# Interface edits in a minibinder modelled against RuvC

A helical tyrosine, offering both an aromatic face and a hydrogen-bonding hydroxyl, lay at the centre of the site on the target, the crossover junction endodeoxyribonuclease RuvC from Thermodesulfobacteriota. All structures and outcomes here were computed by structure prediction, and real binding may differ.

Target sequence: MRVLGIDPGSRVTGFGLVEKGDVPLAWGVIRLKEKDLAQRLFRIYSEILAIIKQFEPEVIAFEEVIPETYPRAALKLGQAQGAALLAAAHAKIPVFFYHPLEIKKAITGYGNASKEQLRYMVINILGLEEELPVDASDALSVALYHLQNHKWENVSSS

Starting binder, 64 residues: SEEERERVKDEIIELKEAQREKRKRRGNPKADEIYERNKSPLESYTLPFLKHLLKQLRKRAARQ

Co-folded model of the target and the binder:
């Protein structure tokens, strides 16, 4: 099973592709420098669709956007997530959403871990030999979470 | 306990050094760079985190 994790962001969107057995296939960040929001969203859609066509993931996993503290920021993250969702819909790939705290607890062993601790654990789980950007680490962590904590028959039908 | 914490840290260090040596034997010219970049101040981590890290390093060592 190949899982594509997405960490949405209108300026930087992370992606991480993991195969069953904690095998990293690809990961990186999409840096969006276009001035126009619509163009940035189109780039997210296009680049995620290209990743889907190249690697043929069986599932796409997202970190849920939580609008608790900063609703304007959450709105922009939701827009970026929406662009990635359109790519998944175009390719007819099932999607799953996971809560950030649950991902962090599962990956690091406790919920109060820092982002740096999460990144460090992802490096060690996957045996990465390259520098890992935070947004790619977050994307890899959601893909790892899906592989470790979810069954295939639990498709996103909601 | 402080004794358990020291044992866990020591094993983490041993496993990371083994990874470094394995990379060298495979001819990876970046073996020392990877080791230094992924070296972390273990003193700053909680025991639960260290034990989880050790678990993951053991799993990778078992895969060769």
């Amino acid at each position: 099973m190949r899982v594509l994790g997405i960490d949405p962001g209108s300026r930087v969107t992370g992606f991480g592709l993991v195969e069953k057995g904690d095998v990293p296939l690809a990961w990186g960040v999409i840096r969006l420098k276009e001035k126009d929001l619509a163009q940035r969203l189109f780039r997210i859609y296009s680049e995620i669709l290209a990743i889907i066509k190249q690697f043929e993931p069986e599932v796409i996993a997202f970190e849920e956007v939580i609008p608790e503290t900063y609703p304007r920021a959450a709105l922009k993250l939701g827009q970026a997530q929406g662009a990635a969702l359109l790519a998944a819909a175009h390719a007819k790939i099932p999607v799953f959403f996971y809560h950030p705290l649950e991902i962090k607890k599962a990956i690091t062993g406790y919920g109060n871990a820092s982002k740096e601790q999460l990144r460090y654990m992802v490096i060690n789980i996957l045996g990465l030999e390259e520098e890992l950007p935070v947004d790619a680490s977050d994307a890899l962590s959601v893909a790892l979470y899906h592989l470790q904590n979810h069954k295939w028959e639990n498709v996103s039908s909601s | 306990s402080e004794e358990e914490r020291e044992r866990v840290k020591d094993e983490i260090i041993e496993l990371k050094e083994a990874q470094r040596e394995k990379r060298k034997r495979r001819g990876n010219p970046k073996a020392d760079e990877i080791y230094e970049r992924n070296k972390s101040p273990l003193e700053s981590y909680t025991l639960p985190f260290l034990k989880h890290l050790l678990k993951q390093l053991r799993k990778r060592a078992a895969r060769q």

Binder helix 3 ran across the target from Thr108, past the central Tyr120 and its neighbour Met121, to the helix end at Ile125. Binder helices 1 and 2 reached Tyr120 and the target loop bearing Glu129. Each step made one edit to the incumbent, the best design up to that point.

## Step 1: R60E

Arg60, in binder helix 3, hydrogen-bonded to the backbone of target Ile125 and lay against Leu126 and Gly127. The glutamate variant was far inferior by the score and could not be placed reliably on the target. A helix end exposes carbonyl oxygens, which probably suited arginine's long, hydrogen-donating side chain but not a carboxylate.

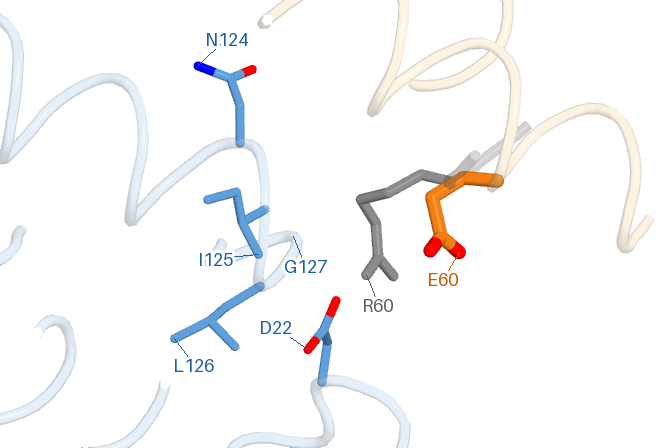
R60E overlaid on the incumbent's pose near target Ile125 and Gly127, with the old side chain gray, the new one orange and target residues blue. Each close-up shows one of several predicted models, with close polar atoms joined by dashes; some don't hold up in repeat predictions, and the text doesn't count them.

## Step 2: F49N

Binder Phe49, in helix 3, rested on target Thr108, Gln117, Tyr120 and Met121. Asparagine had a strongly negative predicted effect. No dependable binding arrangement emerged, suggesting that a small amide could not replace the ring's broad nonpolar surface.

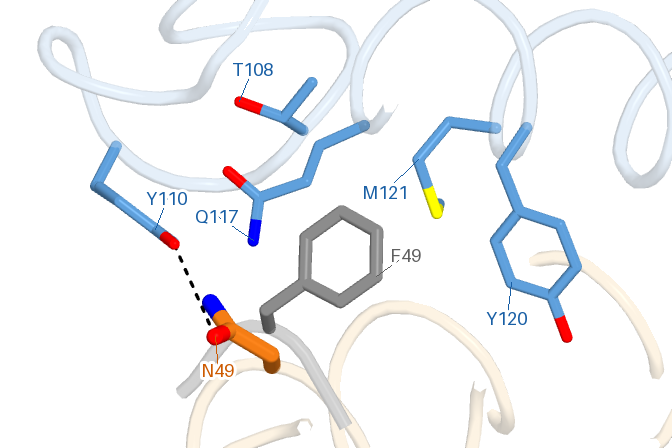
F49N with target Thr108, Gln117, Tyr120 and Met121.

## Step 3: I34Y

Tyrosine replaced Ile34 of binder helix 2, which touched target Glu129. The result was inferior by the score. Tyr34 reached target Glu130 and bonded to the Glu129 backbone, but binder Arg37 and Arg60 lost their hydrogen bonds to the target backbone. These losses may have outweighed the local gain.

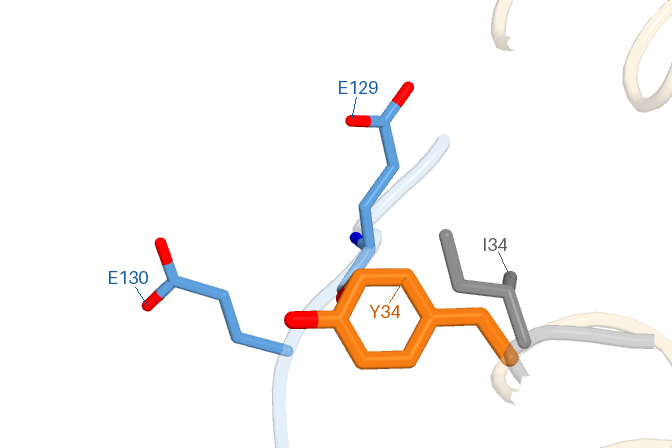
I34Y beside target Glu129 and Glu130.

## Step 4: Q56M

Gln56, in binder helix 3, contacted target Ile125. With methionine, the predicted effect was negative. Met56 added contact with target Met121, while binder Arg60 lost its bond to Ile125 and its contact with Leu126. A nonpolar residue here may have unsettled the arginine one turn away.

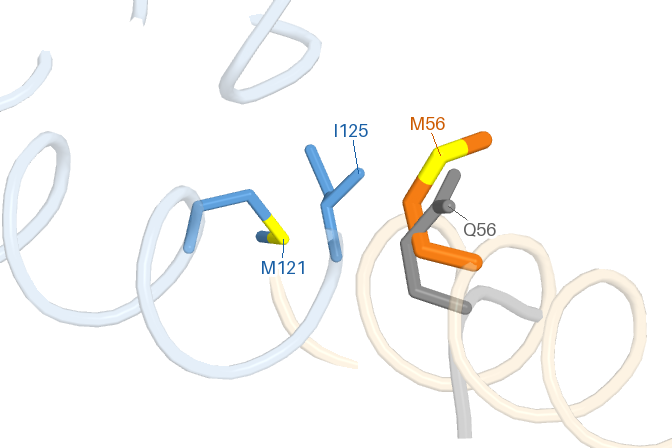
Q56M with target Met121 and Ile125.

## Step 5: R37E

Arg37 of binder helix 2 bonded to the backbone of target Glu129 and touched Glu131. Reversing its charge gave a design far inferior by the score. Its placement was uncertain, plausibly because glutamate could not donate that bond and was repelled by the acidic loop.

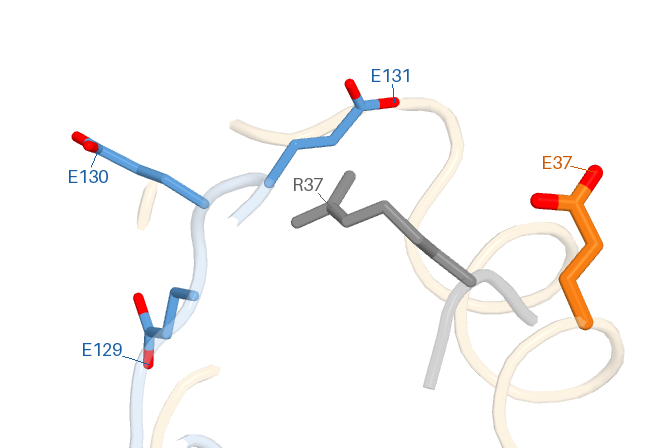
R37E overlaid on the incumbent's pose beside target Glu129, Glu130 and Glu131.

## Step 6: R37Y

The same binder arginine, lying against target Glu129 and Glu131, became tyrosine. The predicted effect was negative, though less so than with glutamate. The complex was again poorly defined; a neutral ring presumably avoided repulsion but still gave up the attraction to the acidic loop.

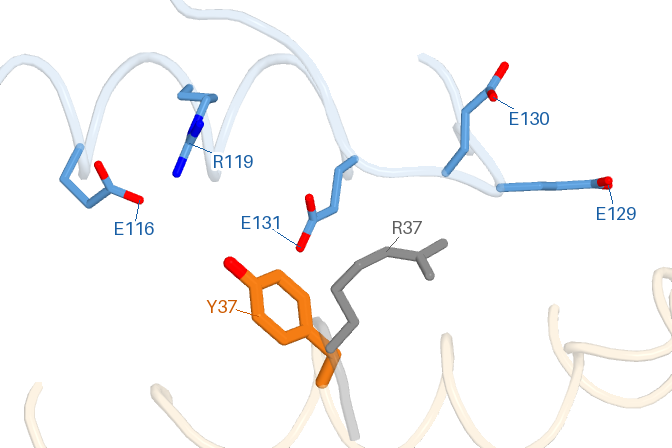
R37Y with target Glu116, Arg119 and Glu129 to Glu131.

## Step 7: R60A

Alanine replaced binder Arg60, which met target Ile125, Leu126 and Gly127. By the score, the variant was far inferior. It found no reliable position although no negative charge had been added, implying that the arginine side chain itself mattered.

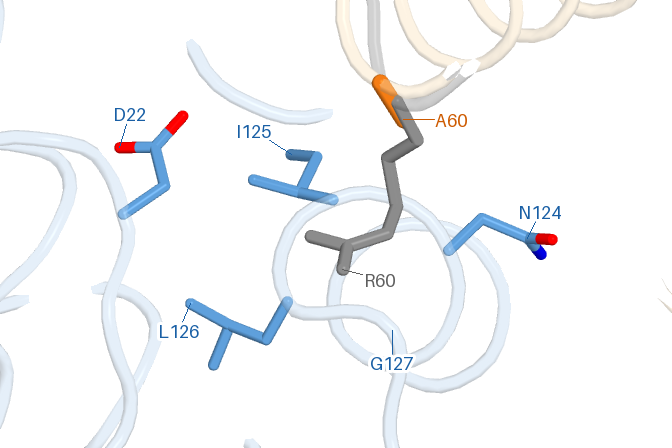
R60A overlaid on the incumbent's pose near target Asn124 to Gly127.

## Step 8: H52Y

His52, in binder helix 3, bonded to the backbone of target Ile107 and touched Thr108, Gly109 and Met121. The tyrosine variant was superior by the score and became the incumbent. Tyr52 contacted the same residues but bonded to the backbone of target Ala106, its greater length probably allowing a hydrogen bond while the ring stayed packed. Elsewhere, binder Pro41 replaced Ser40 against target Tyr120, and binder Arg60 left Leu126.

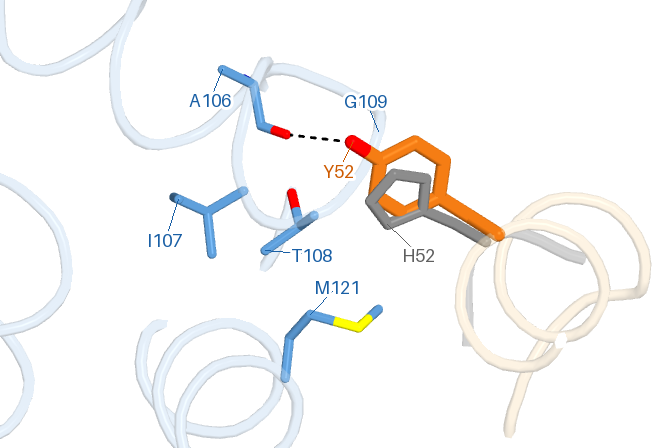
H52Y with target Ala106 to Gly109 and Met121.

## Step 9: Y52N

The new binder Tyr52, bonded to target Ala106 and lying over Ile107 to Gly109 and Met121, was changed to asparagine. This had a negative predicted effect. Asn52 bonded to the target backbone at Ile107 and Thr108 but packed only against Met121, so hydrogen bonds apparently did not compensate for the missing ring.

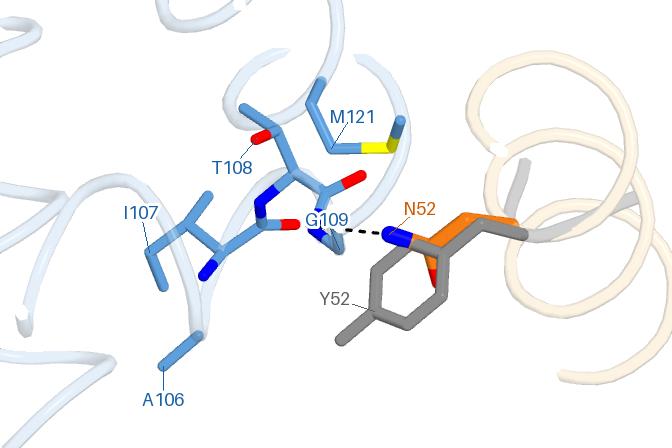
Y52N with target Ala106, Ile107, Thr108 and Met121.

## Step 10: L57Y

Leu57 of binder helix 3 sat against target Asn124. Tyrosine proved far inferior by the score. No trustworthy pose was obtained, possibly because the longer, rigid side chain did not fit between the helices.

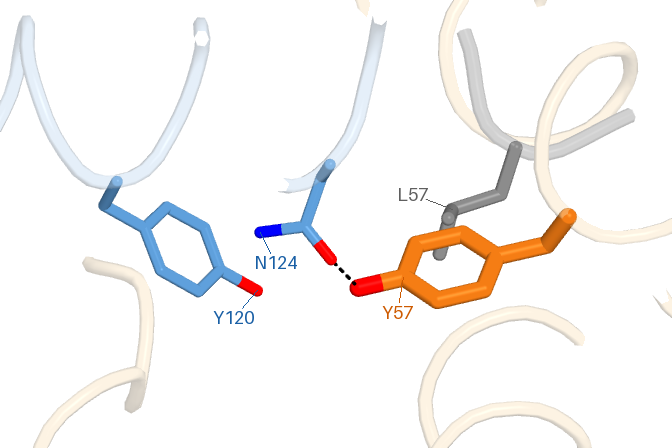
L57Y near target Tyr120 and Asn124.

## Step 11: Y45F

Tyr45, in the binder loop before helix 3, touched target Gln117 and Tyr120. Removing its hydroxyl had a positive predicted effect, and Y45F was carried forward with H52Y. Phe45 touched only Tyr120, binder Phe49 lost contact with that ring, and binder Arg63 lost a bond to the target Gly21 backbone. The contacts did not explain the gain, although shedding an unpaired hydroxyl can make burial less costly.

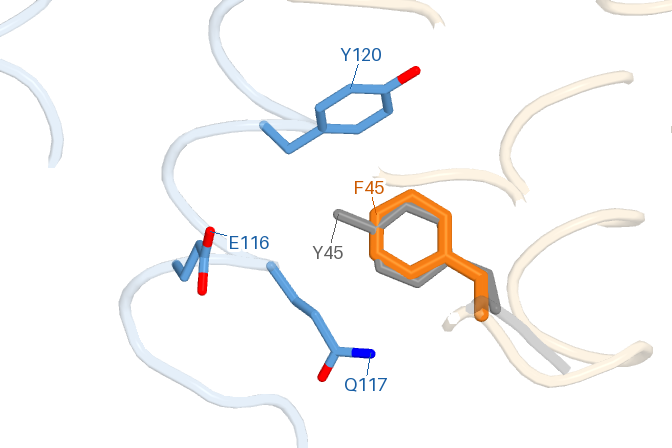
Y45F with target Glu116, Gln117 and Tyr120.

## Step 12: F49M

Methionine was substituted for binder Phe49, which now contacted target Thr108, Gln117 and Met121. The predicted effect was large and negative. As with asparagine, the binder had no well-defined position, suggesting a need for the flat, rigid ring beyond hydrophobicity alone.

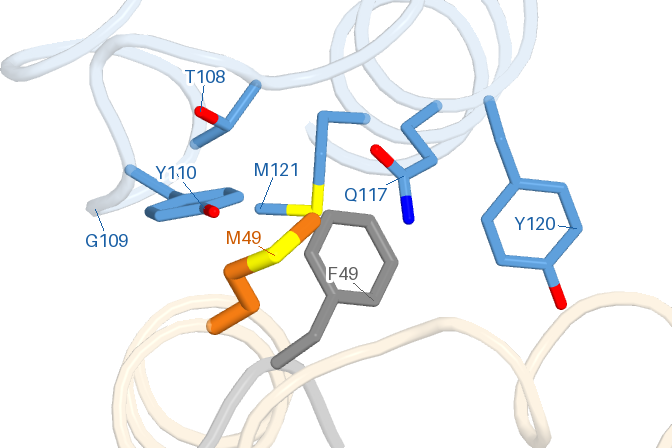
F49M among target Thr108, Tyr110, Gln117 and Met121.

## Step 13: R63Y

Near the end of binder helix 3, Arg63 formed a salt bridge with target Asp22. A tyrosine there was inferior by the score. It made no persistent target contact, and binder Arg37 lost touch with target Glu131. Loss of the charge pair was the likely cause.

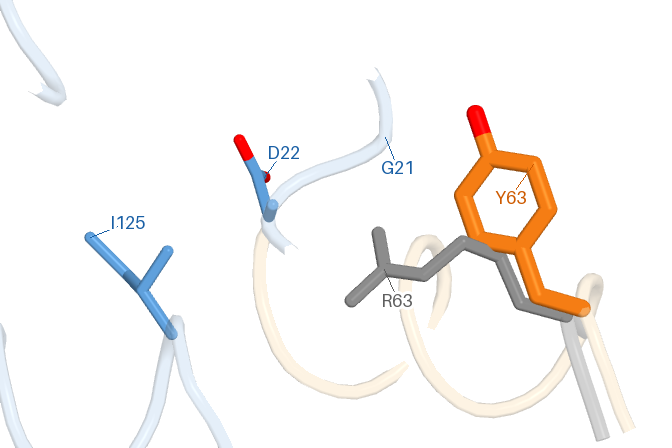
R63Y with target Gly21, Asp22 and Ile125.

## Step 14: L53Y

Binder Leu53, in helix 3, nestled among target Tyr120, Met121 and Asn124. Enlarging it to tyrosine had a sharply negative predicted effect. The variant could not be positioned with confidence; this central spot probably lacked room for a ring and its hydroxyl.

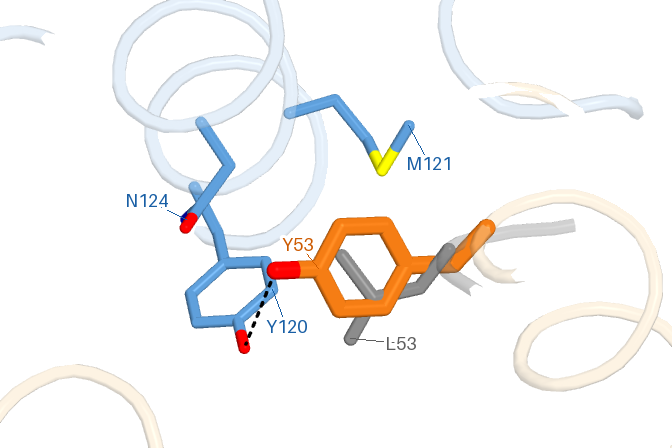
L53Y with target Tyr120, Met121 and Asn124.

## Step 15: Q56L

Binder Gln56, adjoining target Ile125, was exchanged for leucine. The design was far inferior by the score. Leu56 kept that contact, but binder Arg60 no longer touched target Gly127. Both nonpolar replacements thus disturbed Arg60, although so small a change hardly explained the size of this drop.

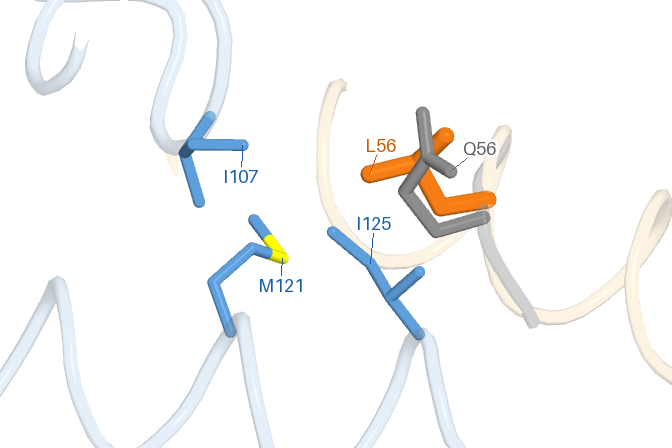
Q56L near target Ile107, Met121 and Ile125.

## Step 16: K16H

In the incumbent, Lys16 of binder helix 1 hydrogen-bonded to target Asn124. Histidine was superior by the score, and the edit was retained. His16 bonded to target Tyr120, while Asn124 lost contact with binder Leu53 but gained bonds to binder Asn38 and, through its backbone, Arg60. The shorter side chain may have allowed a better polar network around Asn124.

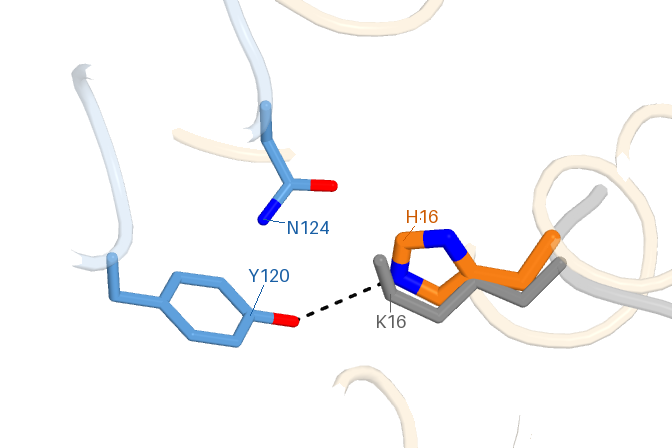
K16H with target Tyr120 and Asn124.

## Step 17: R60K

Binder Arg60, now bonded to the backbone of target Asn124 and resting on Gly127, became lysine. The predicted effect was strongly negative. Lys60 only grazed target Asn124 to Gly127, and binder Gln56 and Arg63 lost their packing against target Ile125 and Asp22, respectively. Positive charge alone seemed insufficient without arginine's reach and planar array of hydrogen-bond donors.

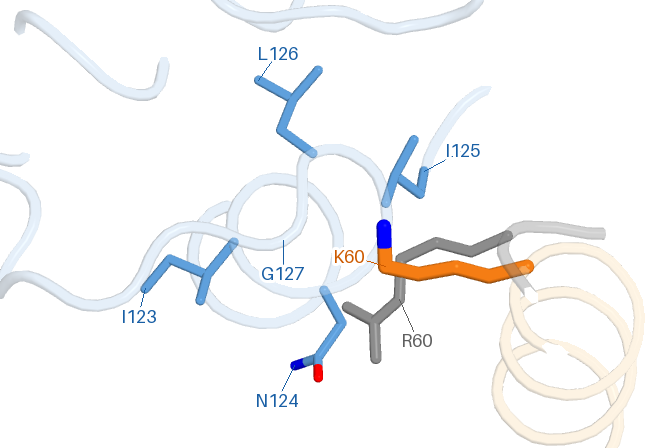
R60K beside target Ile123 to Gly127.

## The design with K16H, Y45F and H52Y

The best design combined these three edits. It was far superior to the start by the score, and its interface was predicted with confidence.

Final sequence: SEEERERVKDEIIELHEAQREKRKRRGNPKADEIYERNKSPLESFTLPFLKYLLKQLRKRAARQ

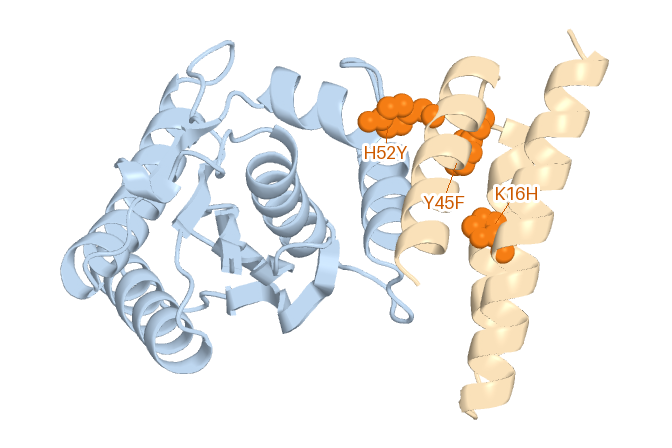
The final complex, with the target pale blue, the binder pale orange and the K16H, Y45F and H52Y side chains as orange spheres.

## What the predictions favored

The predictions favored a closely fitted nonpolar core around target Tyr120 and Met121. On the binder, this meant phenylalanine at 45 and 49, leucine at 53 and 57, and at 52 a tyrosine that both packed and bonded to the target backbone.

Around that core they favored specific polar partners from the binder: His16 for target Tyr120, Gln56 beside Ile125, Arg63 for Asp22, and especially Arg60 at the target helix end. Binder Arg23, Asn28 and Ile34 met the acidic loop at target Glu129. Arginine was also preferred at binder position 37, although it had no direct contact in the final model.

The changes to avoid, by these predictions, were removing the rings at binder positions 49 and 52, placing tyrosine at 34, 53 or 57, making 56 nonpolar, and replacing the arginines at 37, 60 or 63, even with lysine in the case of 60. Added local contacts were no assurance of better predicted binding when hydrogen bonds elsewhere were lost.